Binder variants against a SnoaL-like domain-containing protein

The target is a SnoaL-like domain-containing protein.

Target sequence: MPRTQRSYPSDLTDARWELPEPTPCGSWDERTRNGWYYWGMQEETARSAIDTFISAFNASDDSYVTALLSQALTSDVVFWGPLGRVEGIAAVERFVLDIRRHPAGTGTMVRCSAVDMPDEWARYQWVFTTPDGGPRLAGTDVVHLRRSLIDQVIVFAGEIEPSTS

Starting binder: MLLIERLIAALAELPPSFSGLLFMIFGQAQNQFNQTRRRVRRENPGGELSEEEIEAEAERRWREEHPREIALAQRRIAARRALR

Modelled complex:
Amino acid sequence: MPRTQRSYPSDLTDARWELPEPTPCGSWDERTRNGWYYWGMQEETARSAIDTFISAFNASDDSYVTALLSQALTSDVVFWGPLGRVEGIAAVERFVLDIRRHPAGTGTMVRCSAVDMPDEWARYQWVFTTPDGGPRLAGTDVVHLRRSLIDQVIVFAGEIEPSTS
Amino acid sequence: MLLIERLIAALAELPPSFSGLLFMIFGQAQNQFNQTRRRVRRENPGGELSEEEIEAEAERRWREEHPREIALAQRRIAARRALR
Repeated sequence: MPRTQRSYPSDLTDARWELPEPTPCGSWDERTRNGWYYWGMQEETARSAIDTFISAFNASDDSYVTALLSQALTSDVVFWGPLGRVEGIAAVERFVLDIRRHPAGTGTMVRCSAVDMPDEWARYQWVFTTPDGGPRLAGTDVVHLRRSLIDQVIVFAGEIEPSTS
Repeated sequence: MLLIERLIAALAELPPSFSGLLFMIFGQAQNQFNQTRRRVRRENPGGELSEEEIEAEAERRWREEHPREIALAQRRIAARRALR
């Protein structure tokens, strides 16, 4: 049972295990010998970057947005939105600030799915709602991680159509 | 002209300025309409409906299924026009 700490006492758990900070090469890397440690570290790193990115939409004040985005995205991030492509973290910041300044008030962005991460790519679903009870906006993002930061975001707006039988 | 086409045309009349909120709203609306149109096409595989009839039926369903999303898109266009 790999993750003795954070994963099992309360609400988390599964077969996960957690996960101390990185260790020097060749010492306590035994937990990585069967591959489970490495896989869990990458997924946790991706989830952390994704949730930090989402937190920029939900920040209590616009003044926190720049720092939160910098903790989640590379400076050269490419963002493929539903109606166009933008480049660079400054452009993404303008996108986020525009969304936060919804006429009905600051909305709420929620990751409403697990994060699935094959290798350096991850996907998750989200919902955005506003205080006035307006229609939900929803979508699926696919992101690429470079080291611990997101350097590509692809947004699929709306729900994915179920397959036909 | 379909309602979705009129909405996109109205968006294109606005001064060229990027808006993330408009991207989300109109991206979702376009996706919803496209999904509806695909469903109508799948229901008529033998070509019983013309392309025009498929699109008209898709618009009827889309408006019935997503009235609040369409209203949101319309309000955002109106709000941007009022700032000008």

All structures and binding effects described here are computed predictions, not experimental measurements.

1. The first design makes two swaps in the binder's helix 2, L21->A and Q28->F. L21 rests against target H102 and hydrogen-bonds through its backbone to target D98, while Q28 bonds to the target backbone at R136 and A138. Predicted classification: strongly affinity-reducing, so the starting binder remains the current lead. No reliable bound arrangement emerges, perhaps because alanine gives up nonpolar surface and phenylalanine cannot form glutamine's hydrogen bonds.

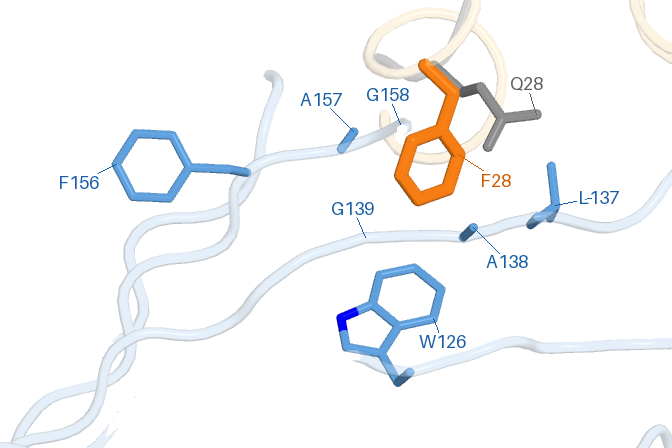
Q28->F laid onto the starting pose near target L137, A138 and G158, with the old side chain gray, the new one orange and target residues blue. Each close-up shows one of several predicted models, with close polar atoms joined by dashes; the text counts only contacts that most of the models share.

2. The binder is altered by R76->V in helix 4, where arginine only grazes target P103. Its modelled grip tightens, and this design becomes the current lead. Valine settles against P103, and binder R80 gains a salt bridge to target D98 and hydrogen bonds to the backbone of D98 and R101. A compact nonpolar group probably suits the proline ring and lets the helix approach.

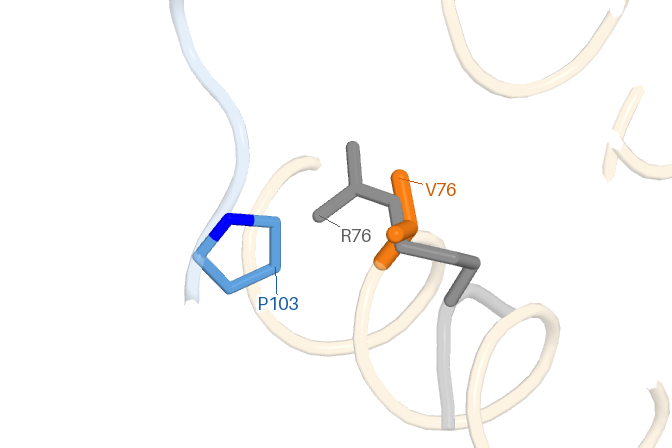
R76->V beside target P103.

3. Next come F18->R, in a binder loop touching target R101, and L72->W, where helix 4 meets target H102 and P135. Predicted binding worsens greatly, and neither swap is kept. The binder cannot be placed with confidence, so contacts offer no explanation.

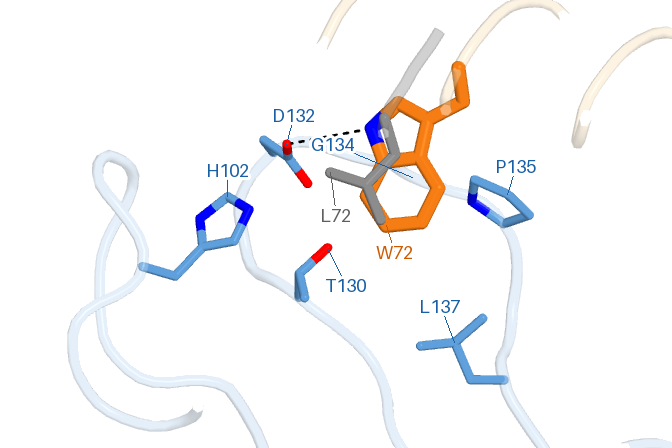
L72->W near target H102, T130 and P135.

4. L72->W is now paired with L83->M, also in helix 4. Binder L72 lies against target H102 and P135, whereas binder L83 just brushes target R101. Modelling suggests a large loss of affinity, and the current lead stands. The pose is again uncertain, and the swap shared with design 3 casts suspicion on tryptophan's bulk.

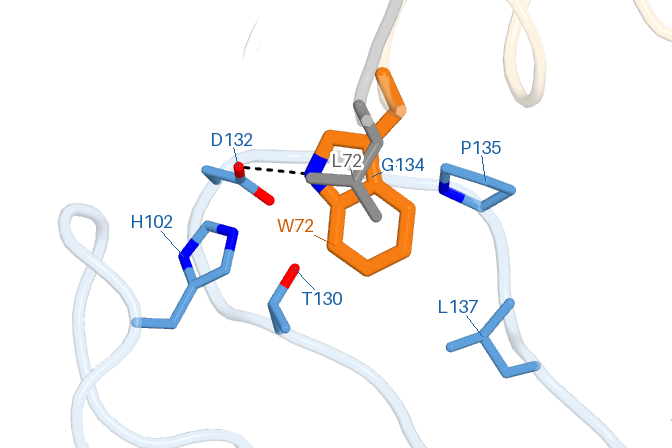
L72->W with target H102, G134 and P135 around it.

5. This design combines F18->V with R80->Y. Binder F18 touches target R101, and R80 in helix 4 bonds to target D98 and R101. Predicted affinity class: severely compromised, and both swaps are dropped. V18 scarcely reaches target D98, Y80 finds no lasting partner, and binder V76 leaves target P103. Losing the salt bridge is a plausible cause, though the loop swap may contribute.

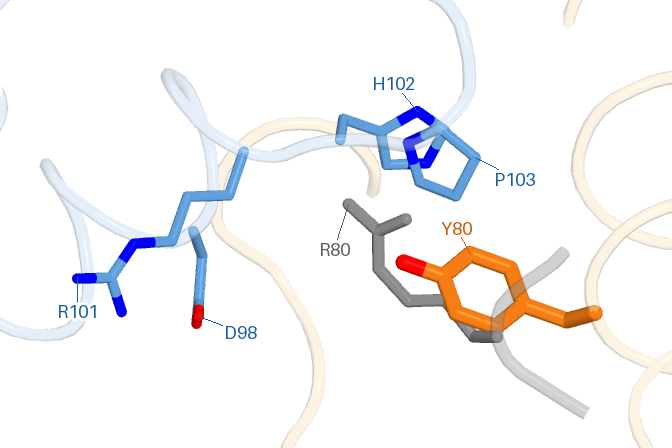
R80->Y near target D98, R101, H102 and P103.

6. The swaps are A12->R, at a helix 1 site without stable target contact, and F23->I in helix 2, where phenylalanine spreads over target G81 through G84 and F95. Predicted classification: strongly affinity-enhancing, making this the current lead. I23 keeps only target P82 and F95, R12 finds no steady partner, and binder F26 eases off target L83. The contacts alone do not explain the gain; removing a rigid ring may relieve crowding, but neither swap is tested alone.

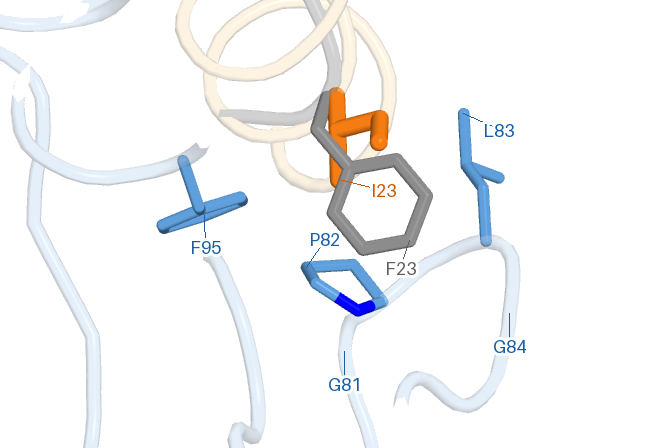
F23->I beside target G81 through G84 and F95.

7. Helix 2 is altered by L21->R and Q28->H. L21 lies against target I99 and H102, and Q28 bonds to the backbone of target R136 and A138. The computed grip loosens sharply, and the current lead is retained. No dependable pose results. Arginine may bring charge into a largely nonpolar site, and histidine may not reproduce glutamine's bonding geometry.

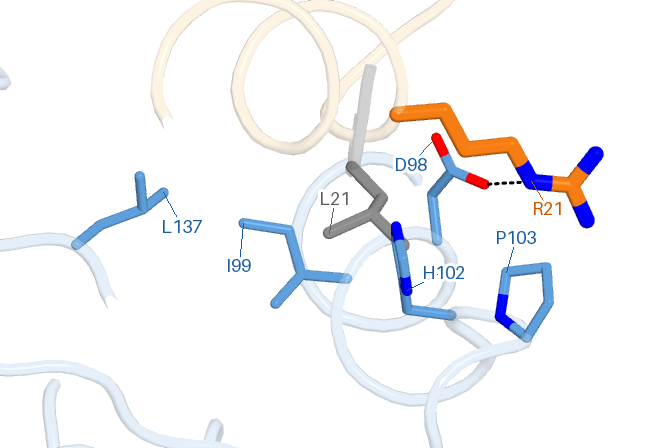
L21->R near target D98, I99, H102 and L137.

8. Under examination here are M24->W and N31->L in helix 2. M24 nestles among target F95, I99, W126 and L137, and N31 bonds to the backbone of target E159. Binding is predicted to worsen markedly, so the design is set aside. Its placement is unresolved, but tryptophan may overfill a pocket suited to flexible methionine, and leucine's side chain cannot hydrogen-bond.

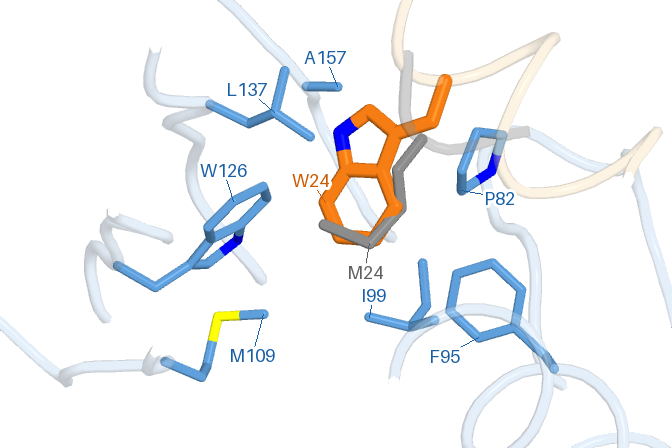
M24->W among target F95, I99, W126 and L137.

9. Helix 2 next receives I23->T and F26->V. I23 contacts target P82 and F95, while F26 only skims target L83. Modelling suggests that the binder gains affinity, and it becomes the current lead. Threonine keeps both of isoleucine's partners, and binder V26 and L11 now lean on target L83. The smaller side chains may let both helices close around that leucine, although their separate shares are unknown.

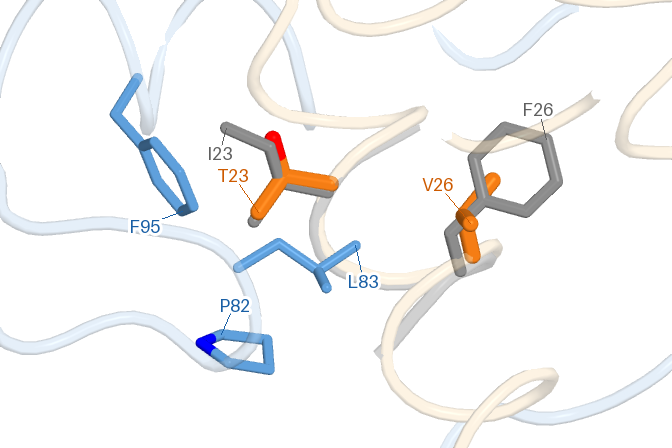
I23->T and F26->V beside target P82, L83 and F95.

10. The single swap G20->W falls early in helix 2, where glycine's backbone bonds to target D98. Predicted affinity class: heavily compromised, and glycine stays. Tryptophan reaches target V86 and F95, but the hydrogen bond disappears, binder T23 loses target F95, and binder M24 loses target I99. A large side chain here probably shifts the helix out of its seat.

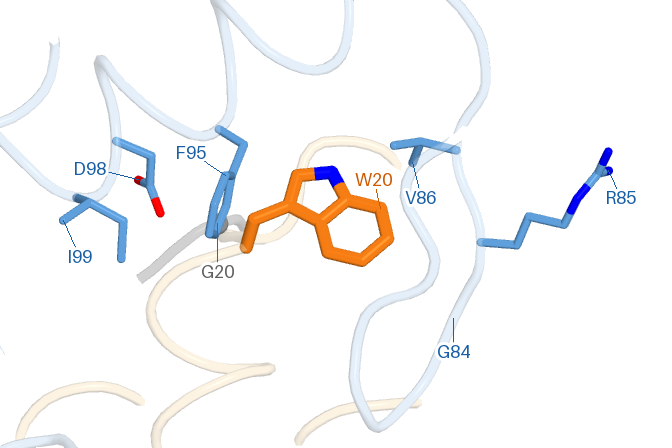
G20->W near target V86, F95, D98 and I99.

11. T23->R replaces the threonine lying against target P82 and F95. Predicted classification: roughly affinity-neutral, so the current lead keeps threonine. Arginine holds the same partners, and binder N31 adds contact with target G158. Arginine's flexible hydrocarbon stem can apparently supply the packing, which suggests that this position does not demand a small residue.

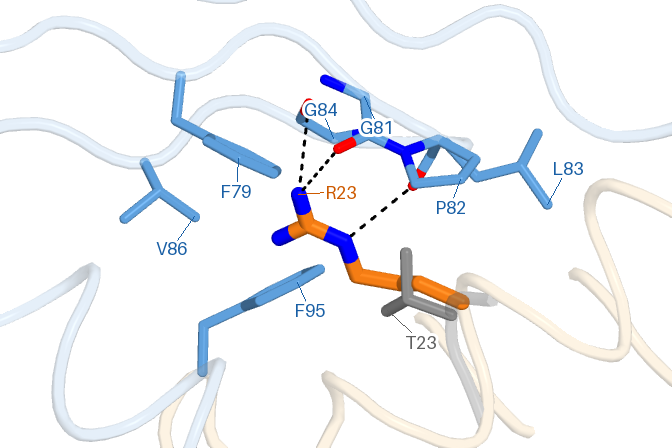
T23->R near target P82, L83 and F95.

12. The binder is altered by I25->V in helix 2 and L72->W in helix 4. I25 touches target L137, and L72 touches target H102 and P135. The expected grip becomes much looser, and neither swap is carried forward. V25 retains its partner and W72 adds target T130 and G134, but binder R68 loses its packing against target G134 and P135, and binder L21 loses target I99. The large ring seems to gain contacts at other residues' expense.

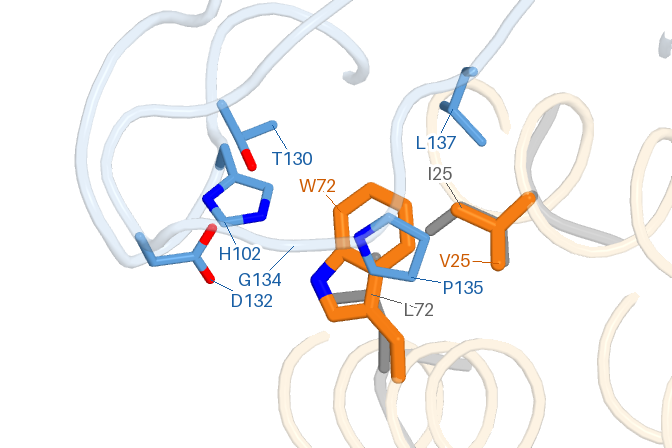
L72->W and I25->V near target H102, P135 and L137.

13. This design concerns T23->V, at the contact with target P82 and F95, and L72->F, at the contact with target H102 and P135. Predicted binding falls steeply, leaving the current lead in place. Both new residues keep those partners, yet binder R68 again stops packing against target G134 and P135, and binder R75 leaves target P103. The resemblance to design 12 points toward the aromatic ring, without clearing valine.

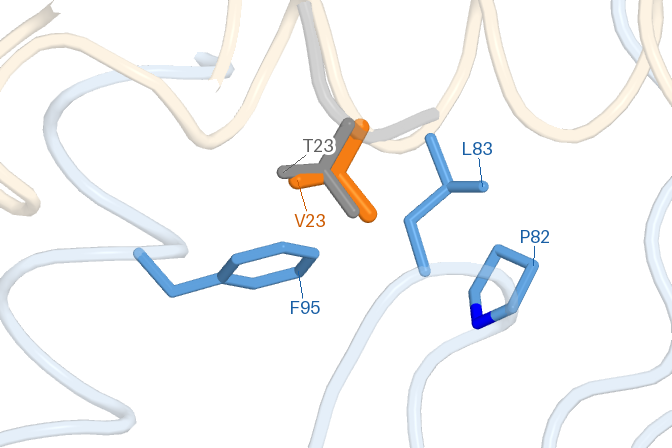
T23->V beside target P82, L83 and F95.

14. L11->Y changes a helix 1 residue touching target L83, and G20->Y replaces the glycine bonded to target D98. In the model the binder loses a great deal of affinity, and both swaps are discarded. Y11 keeps its partner and Y20 meets target F95, but the backbone bond is gone. Binder T23, M24 and R75 lose the same contacts as with G20->W, suggesting that bulk at position 20 is again responsible.

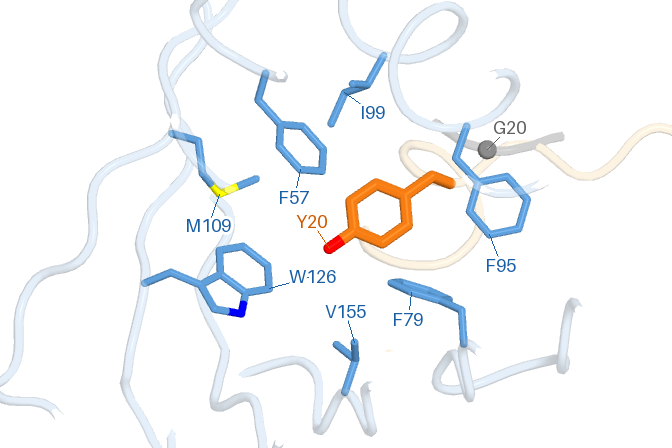
G20->Y near target F95, I99, W126 and V155.

15. S19->Y in helix 2 accompanies R75->Y in helix 4. S19 has only glancing contact with target D98, and R75 rests on target P103. Predicted affinity class: compromised, so the current lead holds. Y75 stays on P103 and Y19 hardly engages, while binder T23 trades target P82 and F95 for L83, and binder R80 loses its bond to the backbone of target D98. Either ring could be nudging the binder aside.

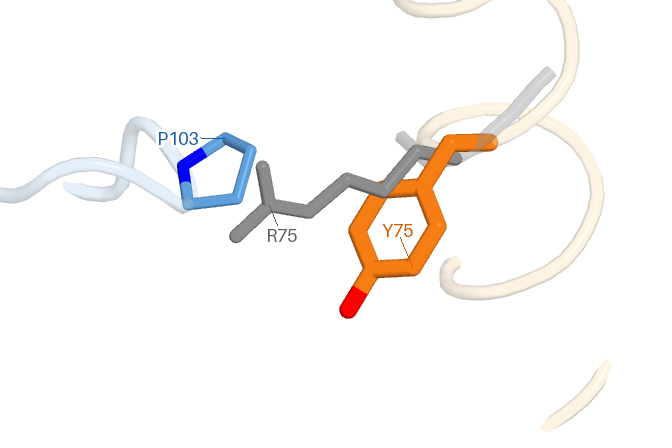
R75->Y beside target P103.

16. L22->D replaces a helix 2 leucine in marginal contact with target D98. Predicted classification: strongly affinity-reducing, and leucine is kept. Aspartate hydrogen-bonds to target H102, but binder Q28 loses its bond to target R136, and binder L11 and T23 lose target L83 and F95, respectively. A negative charge near target D98 may force a rearrangement that costs more than the new contacts repay.

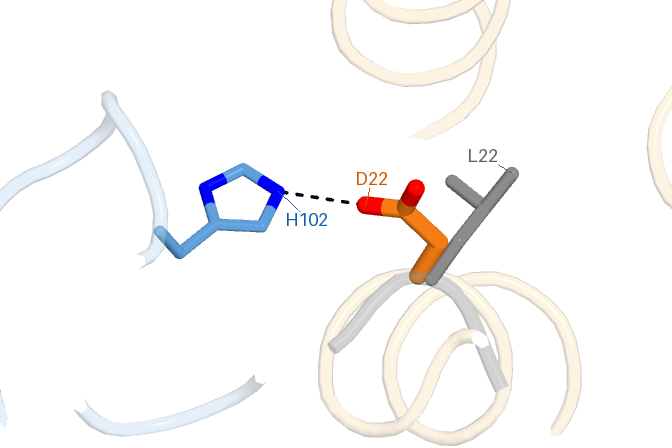
L22->D beside target H102.

The best overall is design 9, which carries A12->R, F23->T, F26->V and R76->V. It has a confidently modelled interface and is predicted to bind far better than the start.

Final binder: MLLIERLIAALRELPPSFSGLLTMIVGQAQNQFNQTRRRVRRENPGGELSEEEIEAEAERRWREEHPREIALAQRVIAARRALR

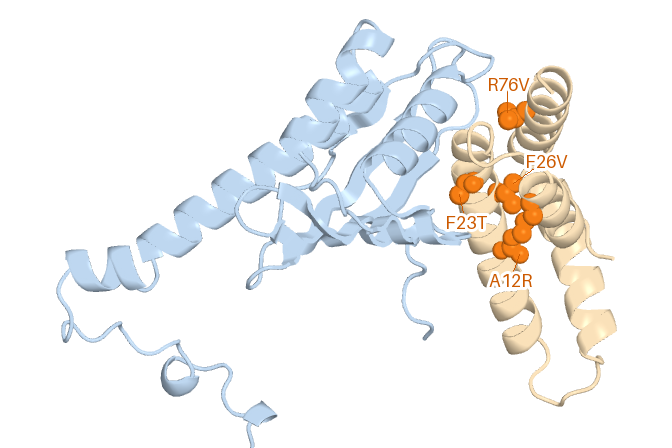
The final complex, with the target pale blue, the binder pale orange and side chains that differ from the start as orange spheres.

The predictions favor a binder whose helix 2 sits close against the target. Glycine at 20 allows a backbone bond to target D98, and nonpolar L21, M24 and I25 cover the patch formed by target F95, I99, W126 and L137. Farther along, the amides of binder Q28, N31 and Q35 bond to the target backbone, and R38 and R42 pair with target E161. Threonine at 23 and valine at 26 together suit target P82, L83 and F95, with arginine tolerated at 23. On helix 4, the favored set is leucine at 72 against target H102 and P135, valine at 76 on target P103, and arginine at 80 paired with target D98. The predictions disfavor large rings at binder position 20 and aspartate at 22. On the evidence of paired swaps only, they also disfavor aromatic residues at 24, 72 and 80, and the replacement of L21 and Q28.